Q: The target is the bacterial transcription elongation factor GreA, or possibly one domain of it: MKEKILLTKEKKVALELELKNLIEVKKPEISAALALARQNDLSDDTDDLSIMLVDKELIEDRIKELKELLANSKVIDKKSCNPNFVGVGTEIKVEFNGKKQDLKLVTTLESDPMKGYISEGSPLGKALLKAQVGKTVSYKVKEKKFEYKILEIC

The starting design is an 86-residue minibinder: GNPPLFVQLMMQAMENANDREKALKAIYQLVSLFPDKIGKQLEKAISDLMKQLEEAYENGDEKKQKKATKKIMAKIMKYAEKARNQ

Co-folded model of the target and the binder:
Amino acid sequence: MKEKILLTKEKKVALELELKNLIEVKKPEISAALALARQNDLSDDTDDLSIMLVDKELIEDRIKELKELLANSKVIDKKSCNPNFVGVGTEIKVEFNGKKQDLKLVTTLESDPMKGYISEGSPLGKALLKAQVGKTVSYKVKEKKFEYKILEIC
Amino acid sequence: GNPPLFVQLMMQAMENANDREKALKAIYQLVSLFPDKIGKQLEKAISDLMKQLEEAYENGDEKKQKKATKKIMAKIMKYAEKARNQ
């Protein structure tokens, strides 16, 4: 099995946008500039044509590179098990009442309390957001205080 | 491993139905696991049952304490299913 390039979703989206811009904007621009330069008198500016040809080659090479990278990539849902902070999409191990619990911070649409998928818009989710390993997060509901210690963030 | 947090809290509420502080704490902690909008709907849905539970504590009626707690857990479970379907 060939080694795949591991990308976060955010990085993959950024690379897809770069590829789209190169194909839809940059390549047509340089092609039009080259066509215009060849129609005009070339006796005075062969350096401009040479520069444009190099730029075209660089654009085409980047397009090829991005196509290959994206075709051979795998999106991972989580970074290494040492993110600095809890964020949406992170898996979290907490301690509550001396017992370890696995949670995931998610969007409200992905919420599933029975599976431990906690919405960022819930009281617990709000308390977890941006927390660091080793911290104890707390919140109150009806004057009752709840505490969770962050053991791991992935 | 350990049971999921949701299951653990439901068991705590049922096992401690006759202990006002432990039962109410487990119930409110369960509600806090839901997105705010759904949690508010759940609070309204269990409001009468919560009043019945409080009256059962005031009267020392252990049978009613367990019965109300069981009904509250059934409502919370239905809302957990509703959250998954949205």
């Amino acid at each position: 099995m060939k080694e795949k390039i591991l990308l976060t979703k955010e990085k993959k989206v950024a690379l897809e946008l770069e590829l789209k811009n190169l194909i839809e904007v940059k390549k047509p621009e340089i092609s039009a500039a080259l066509a215009l330069a060849r129609q005009n008198d070339l006796s005075d500016d062969t350096d401009d044509l040479s520069i444009m040809l190099v730029d075209k080659e660089l654009i085409e090479d980047r397009i090829k590179e991005l196509k290959e990278l994206l075709a051979n990539s795998k999106v991972i849902d989580k970074k290494s098990c040492n993110p600095n902070f809890v964020g949406v999409g992170t898996e979290i191990k907490v301690e509550f009442n001396g017992k370890k619990q696995d949670l995931k911070l998610v969007t409200t649409l992905e919420s599933d309390p029975m599976k431990g998928y906690i919405s960022e818009g819930s009281p617990l989710g709000k308390a977890l957001l941006k927390a660091q390993v080793g911290k104890t997060v707390s919140y109150k509901v009806k004057e009752k205080k709840f505490e969770y210690k962050i053991l791991e963030i992935c | 491993g350990n049971p999921p947090l949701f299951v653990q809290l439901m068991m705590q509420a049922m096992e401690n139905a006759n202990d006002r502080e432990k039962a109410l704490k487990a119930i409110y902690q369960l509600v806090s696991l839901f997105p705010d909008k759904i949690g508010k709907q759940l609070e309204k849905a269990i409001s009468d049952l919560m009043k019945q539970l409080e009256e059962a504590y005031e009267n020392g009626d252990e049978k009613k304490q367990k019965k109300a707690t069981k009904k509250i857990m059934a409502k919370i479970m239905k809302y957990a299913e509703k959250a998954r379907n949205q």

Where do they meet?

A: The binder lies across target strands carrying Phe96, Tyr139, Phe146 and Tyr148, and an adjoining patch around Pro113, Met114 and Leu124. Its second helix makes much of the contact, alongside the following loop and parts of the other helices. All structures and binding outcomes here are computed predictions, untested by experiment. Each design is compared with the baseline, the best one so far.

Q: What does F6Q+S32V do?

A: It is predicted to bind far worse, with no reliable placement on the target. In the baseline, binder Phe6 rests against target Pro113 and Met114, while binder Ser32 hydrogen-bonds to target Tyr139 and, backbone to backbone, Leu124. Glutamine removes an aromatic surface and valine removes a hydroxyl, so either edit could be responsible.

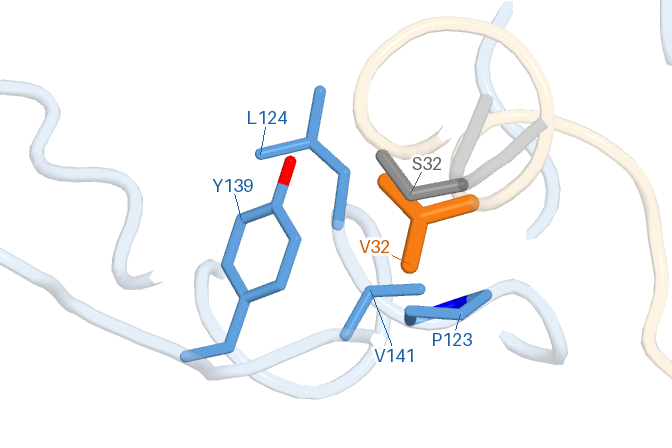
S32V on the baseline pose near target Pro123, Leu124, Tyr139 and Val141, with the old side chain gray, the new one orange and target residues blue. These views use one predicted model apiece and draw its polar contacts as dashes; some don't hold up in repeat predictions, and the text doesn't count them.

Q: How about L33F?

A: Predicted binding is about the same. The ring keeps leucine's contacts with target Ile118 and Leu124 and also reaches Pro113. Binder Pro4 and Val7 pick up target Met114, but binder Asn2 and Leu5 lose hydrogen bonds, perhaps offsetting the gains. The baseline stays.

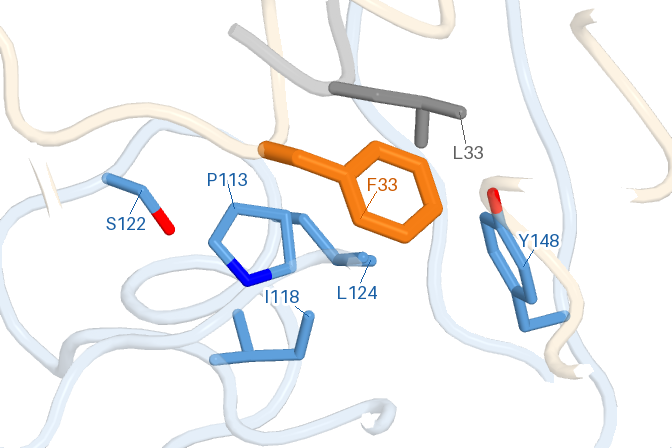
L33F among target Pro113, Ile118, Ser122, Leu124 and Tyr148.

Q: And E58K+K66E?

A: The prediction hardly moves, and the pair is not kept. These charge reversals sit in the binder's third and fourth helices, and neither position makes lasting contact with the target before or after.

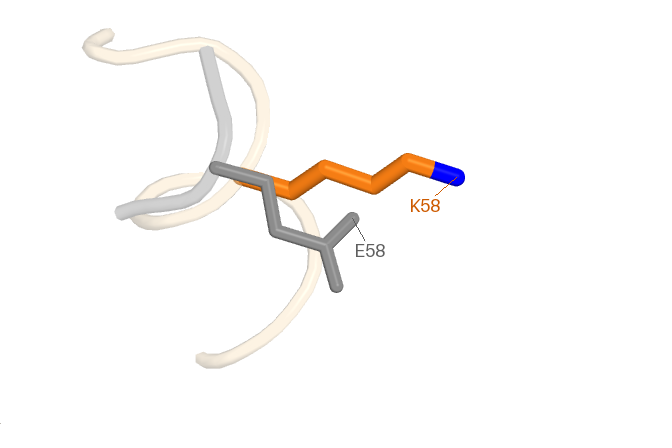
E58K, with no target residue close enough to draw.

Q: What happens with F34V?

A: This design is predicted to bind better and becomes the baseline. In the binder's loop, Phe34 lies against target Pro113, whereas valine only grazes Pro113, Ser122 and Pro123. Target Met114 trades binder Met77 and Ala80 for Pro4 and Val7, and Pro4 also reaches target Lys115. Binder Leu5 loses its backbone hydrogen bond. The smaller side chain may let the binder settle differently, though the contacts give no clear explanation.

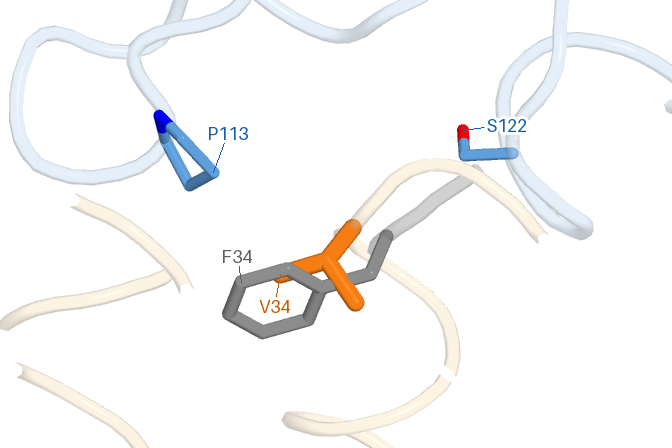
F34V beside target Pro113 and Ser122, with the old binder overlaid on the new pose.

Q: What about L5D?

A: Much worse binding is predicted. Leu5, in the binder's first helix, nestles against target Gln101, Leu103 and Tyr148. Aspartate holds none of these contacts, and binder Gln8 loses its hydrogen bond to target Gln101. A short, charged side chain probably cannot replace leucine on this largely nonpolar surface.

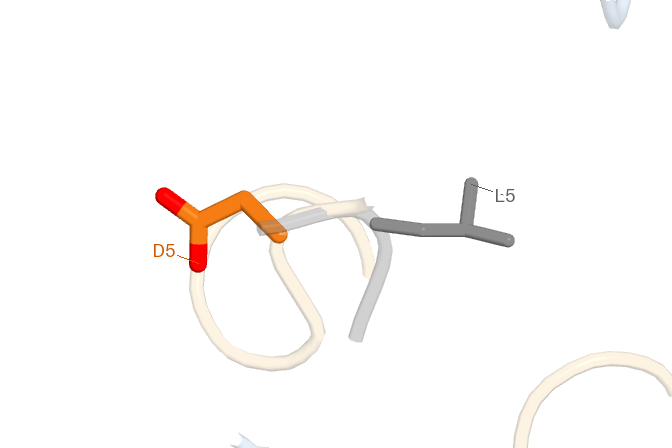
L5D, with the old binder overlaid on the new pose and no target residue near enough to show.

Q: How does E21F+K25R fare?

A: It is predicted to bind far worse, and its position on the target becomes uncertain. In the baseline's second helix, Glu21 forms a salt bridge with target Lys144, and Lys25 runs along target Lys144 and Phe146. Phenylalanine cannot make that bridge, and arginine keeps lysine's charge but changes its shape. Their effects cannot be separated.

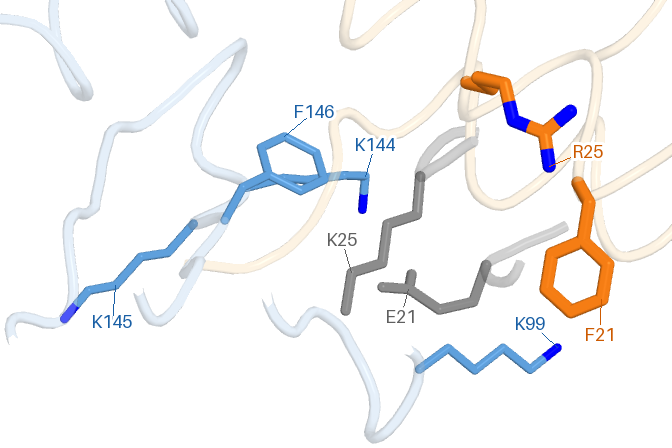
E21F+K25R on the baseline pose, near target Lys99, Lys144, Lys145 and Phe146.

Q: What comes of A83V?

A: The design is expected to bind worse. Ala83, in the binder's fourth helix, brushes target Thr108 and Ser111, and valine makes similarly faint contact with Leu109 and Ser111. Branched valine generally suits helices less well than alanine, but the contacts themselves do not explain the decline.

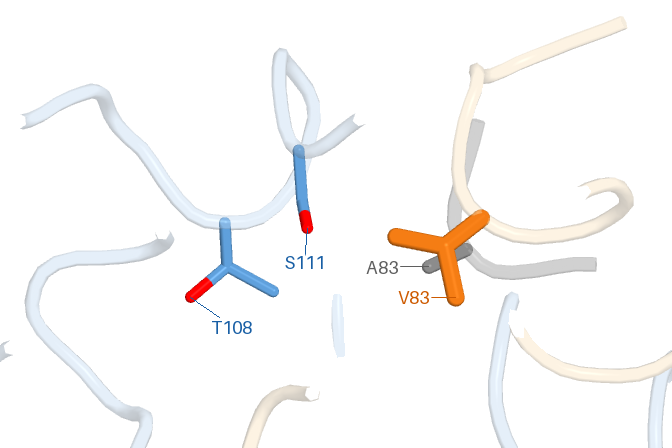
A83V near target Thr108 and Ser111, with the old binder overlaid on the new pose.

Q: And Q29F?

A: Predicted binding is far worse. Gln29, in the binder's second helix, lies against target Phe96 and Phe146 and hydrogen-bonds to Tyr148. Phenylalanine keeps the first two and adds Tyr139, but cannot make the hydrogen bond, although binder Leu5 regains its backbone bond to target Gln101. This aromatic pocket seems to need a polar partner as well as packing.

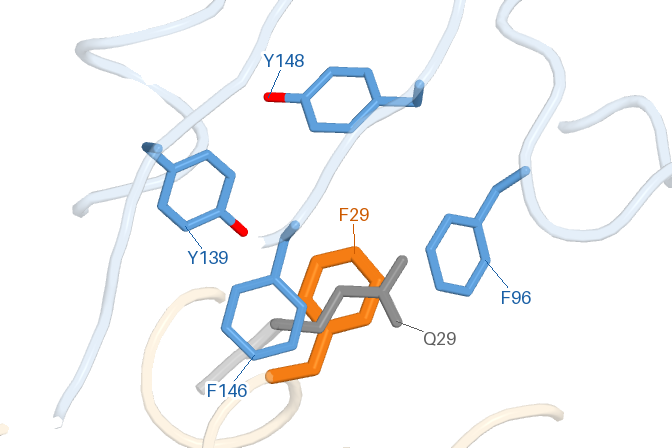
Q29F among target Phe96, Tyr139, Phe146 and Tyr148.

Q: What is the result of V7F+S32Y?

A: This pair is predicted to bind much worse. Binder position 7 touches target Met114 either way. At 32, tyrosine contacts target Pro123 and Val141 but loses serine's hydrogen bonds to Tyr139 and the Leu124 backbone. Binder Leu33 also leaves target Ile118, and the salt bridge from binder Glu43 to target Lys142 disappears, despite some gains elsewhere. Tyrosine may be too large for this close approach, though V7F could contribute.

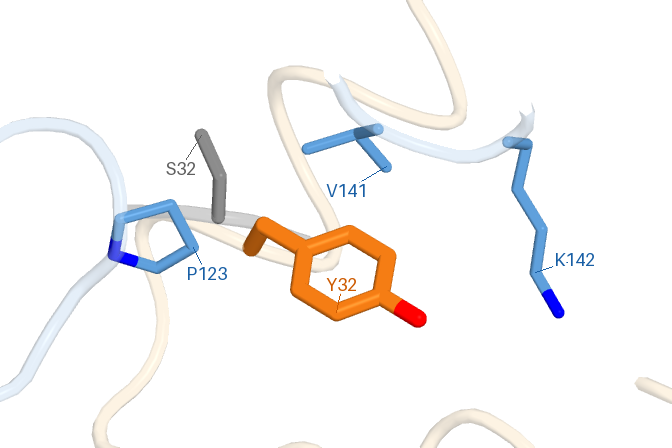
S32Y near target Pro123, Val141 and Lys142, with the old binder overlaid on the new pose.

Q: How does A80Y do?

A: The model has it binding far worse. Ala80, in the binder's fourth helix, touches target Pro113, and tyrosine covers both Pro113 and Met114. However, binder Phe6 loses target Pro113, and binder Pro4 loses target Met114 and Lys115. The ring appears to displace existing packing, and new contacts with target Gln101 and Phe96 evidently do not compensate.

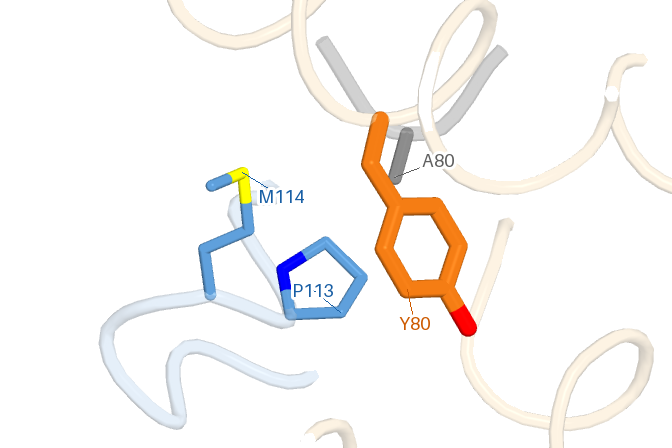
A80Y beside target Pro113 and Met114, with the old binder overlaid on the new pose.

Q: What about Q29W+P35Y?

A: Far worse binding is predicted, and no dependable arrangement of the complex emerges. The edits replace binder Gln29, the partner of target Tyr148, and binder Pro35, which sits against target Thr108, Ser111 and Ser119. Tryptophan may crowd the pocket, and losing proline may loosen the loop; neither is tested alone.

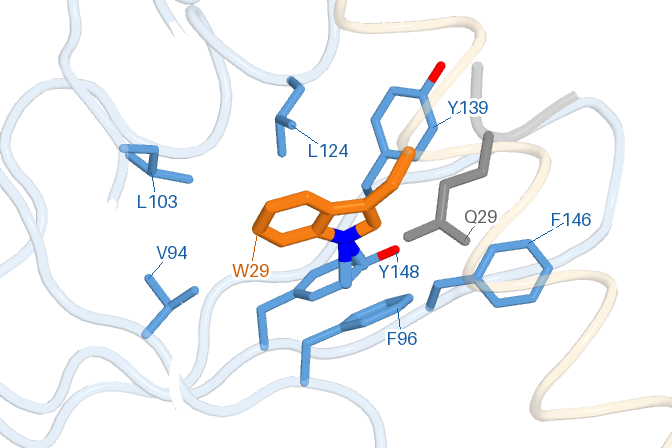
Q29W amid target Val94, Phe96, Leu103, Leu124, Tyr139, Phe146 and Tyr148.

Q: And L24K+Q29H?

A: The pair is predicted to bind better, making it the new baseline. Binder position 24 only skims target Lys144 with either residue. His29 preserves the contacts with target Phe96 and Phe146 and the hydrogen bond to Tyr148, and now also presses against Tyr148. Binder Pro4 loses target Lys115. A ring that can hydrogen-bond plausibly suits this pocket, but a contribution from L24K cannot be excluded.

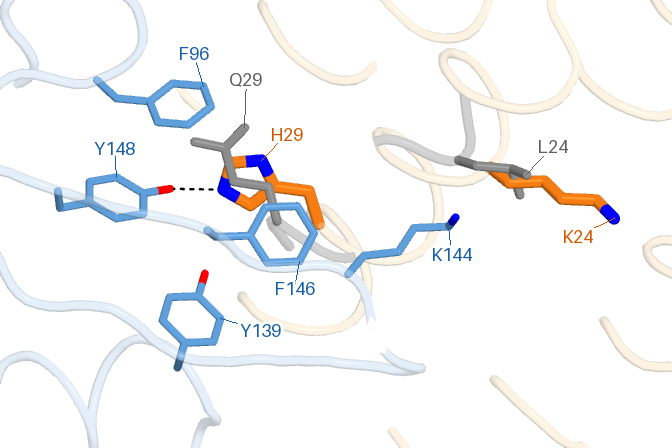
L24K+Q29H with target Phe96, Tyr139, Lys144, Phe146 and Tyr148.

Q: What does N85F do?

A: Expected binding is essentially unchanged, so the baseline stands. Asn85, at the end of the binder's fourth helix, touches target Leu109, while phenylalanine finds no consistent partner. That peripheral contact seems dispensable.

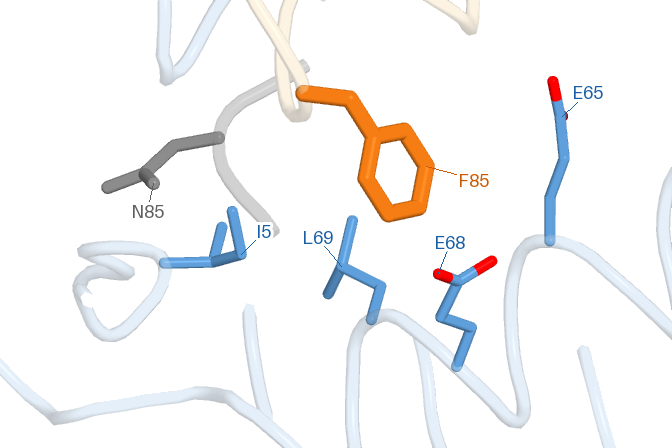
N85F with target Ile5, Glu65, Glu68 and Leu69, the old binder overlaid on the new pose.

Q: How about P4V+K75Y?

A: It is predicted to bind about as well as the baseline, and is not carried forward. Pro4, just before the binder's first helix, rests on target Met114, whereas valine lightly brushes Gln101 and the stretch from Pro113 to Gly116. Binder position 75 has no regular target partner as lysine or tyrosine.

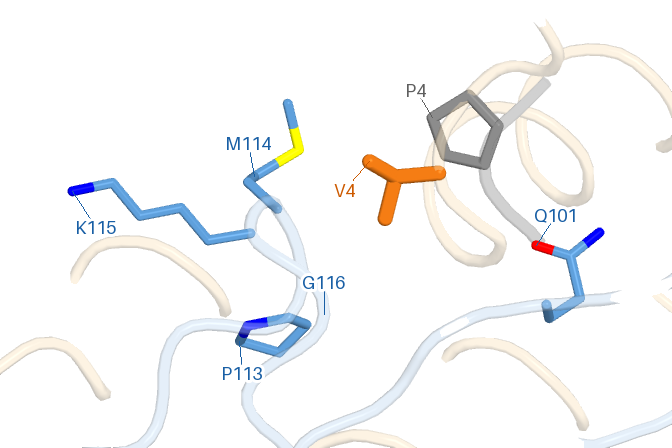
P4V near target Gln101, Pro113, Met114, Lys115 and Gly116.

Q: What happens with H29N+L33T?

A: Predicted binding becomes much worse. Binder Asn29 hydrogen-bonds to target Tyr139 and Tyr148 and still touches Phe146, but gives up histidine's packing against Phe96 and Tyr148. Binder Thr33 keeps target Ile118 and loses Leu124, while binder Tyr28 gains target Phe146. Both replacements are smaller, suggesting that hydrogen bonds cannot make up for lost packing here, though the blame cannot be divided.

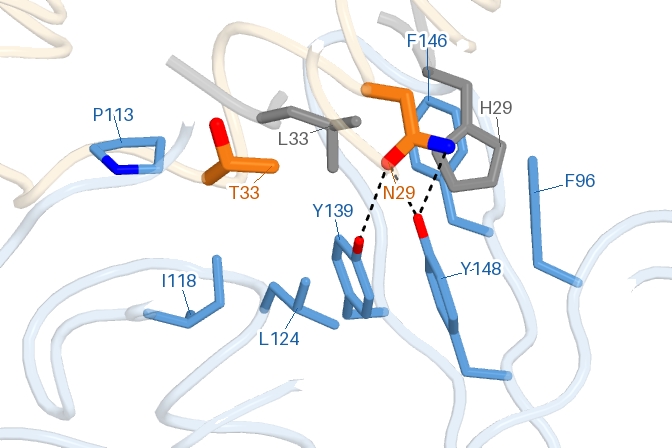
H29N+L33T among target Phe96, Pro113, Ile118, Leu124, Tyr139, Phe146 and Tyr148.

Q: And L33F+D36E?

A: Better binding is predicted, and both edits join the baseline. Binder Phe33 adds target Pro113 to Ile118 and Leu124. Glu36, in the binder's third helix, keeps aspartate's salt bridge to target Lys126 and backbone hydrogen bond to Gly121. Binder Pro4 regains target Lys115, and binder Asn2 loses its hydrogen bond. L33F alone made no difference on an earlier baseline, so the gain could reflect glutamate's longer reach, the combination, or the edits adopted in between.

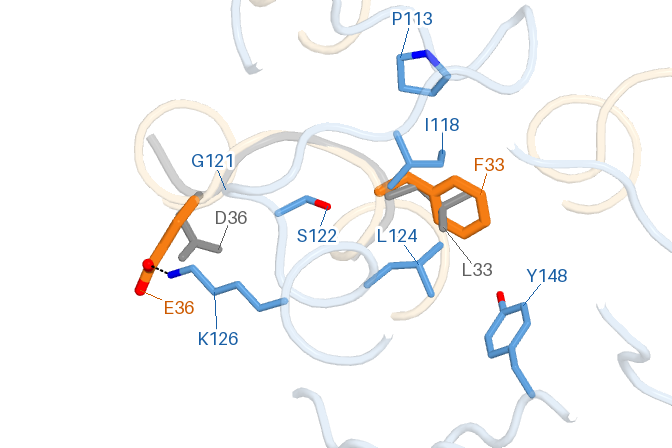
L33F+D36E with target Pro113, Ile118, Gly121, Ser122, Leu124, Lys126 and Tyr148.

Q: Which design is best overall?

A: That last one, carrying L24K+Q29H+L33F+F34V+D36E. It is predicted to bind far better than the start, and its interface is modelled with confidence. Its sequence is: GNPPLFVQLMMQAMENANDREKAKKAIYHLVSFVPEKIGKQLEKAISDLMKQLEEAYENGDEKKQKKATKKIMAKIMKYAEKARNQ

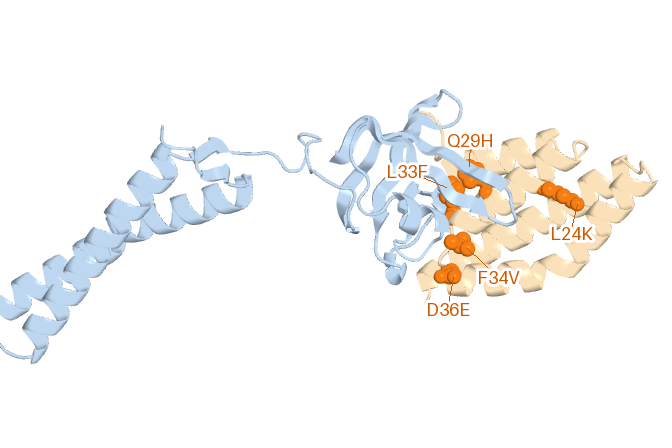
The whole final complex, with the target pale blue, the binder pale orange and side chains that differ from the start as orange spheres.

Q: What does this target want from a binder?

A: The predictions favor a closely fitted second helix. At binder position 29, that means a side chain that both packs among target Phe96, Phe146 and Tyr148 and hydrogen-bonds to Tyr148, as histidine does. They favor a small serine at 32, bonded to target Tyr139 and the Leu124 backbone, and leucine or phenylalanine at 33 against target Ile118 and Leu124. In the following loop, valine is preferred to phenylalanine at 34, next to the retained Pro35.

Around this core, the favored designs keep nonpolar binder Leu5 against target Gln101 and Tyr148, and binder Phe6 against target Pro113 and Met114. Salt bridges link binder Glu21, Glu36, Glu43 and Arg84 to target Lys144, Lys126, Lys142 and Asp112, respectively, although their individual worth is untested.

The predictions disfavor aspartate at binder position 5, a purely nonpolar ring at 29, and replacing the small alanines at 80 and 83 with tyrosine and valine. On the weaker evidence of paired edits, they also argue against replacing Ser32 or shrinking 29 and 33 together. Extra bulk is no gain when it costs a hydrogen bond or displaces neighboring contacts.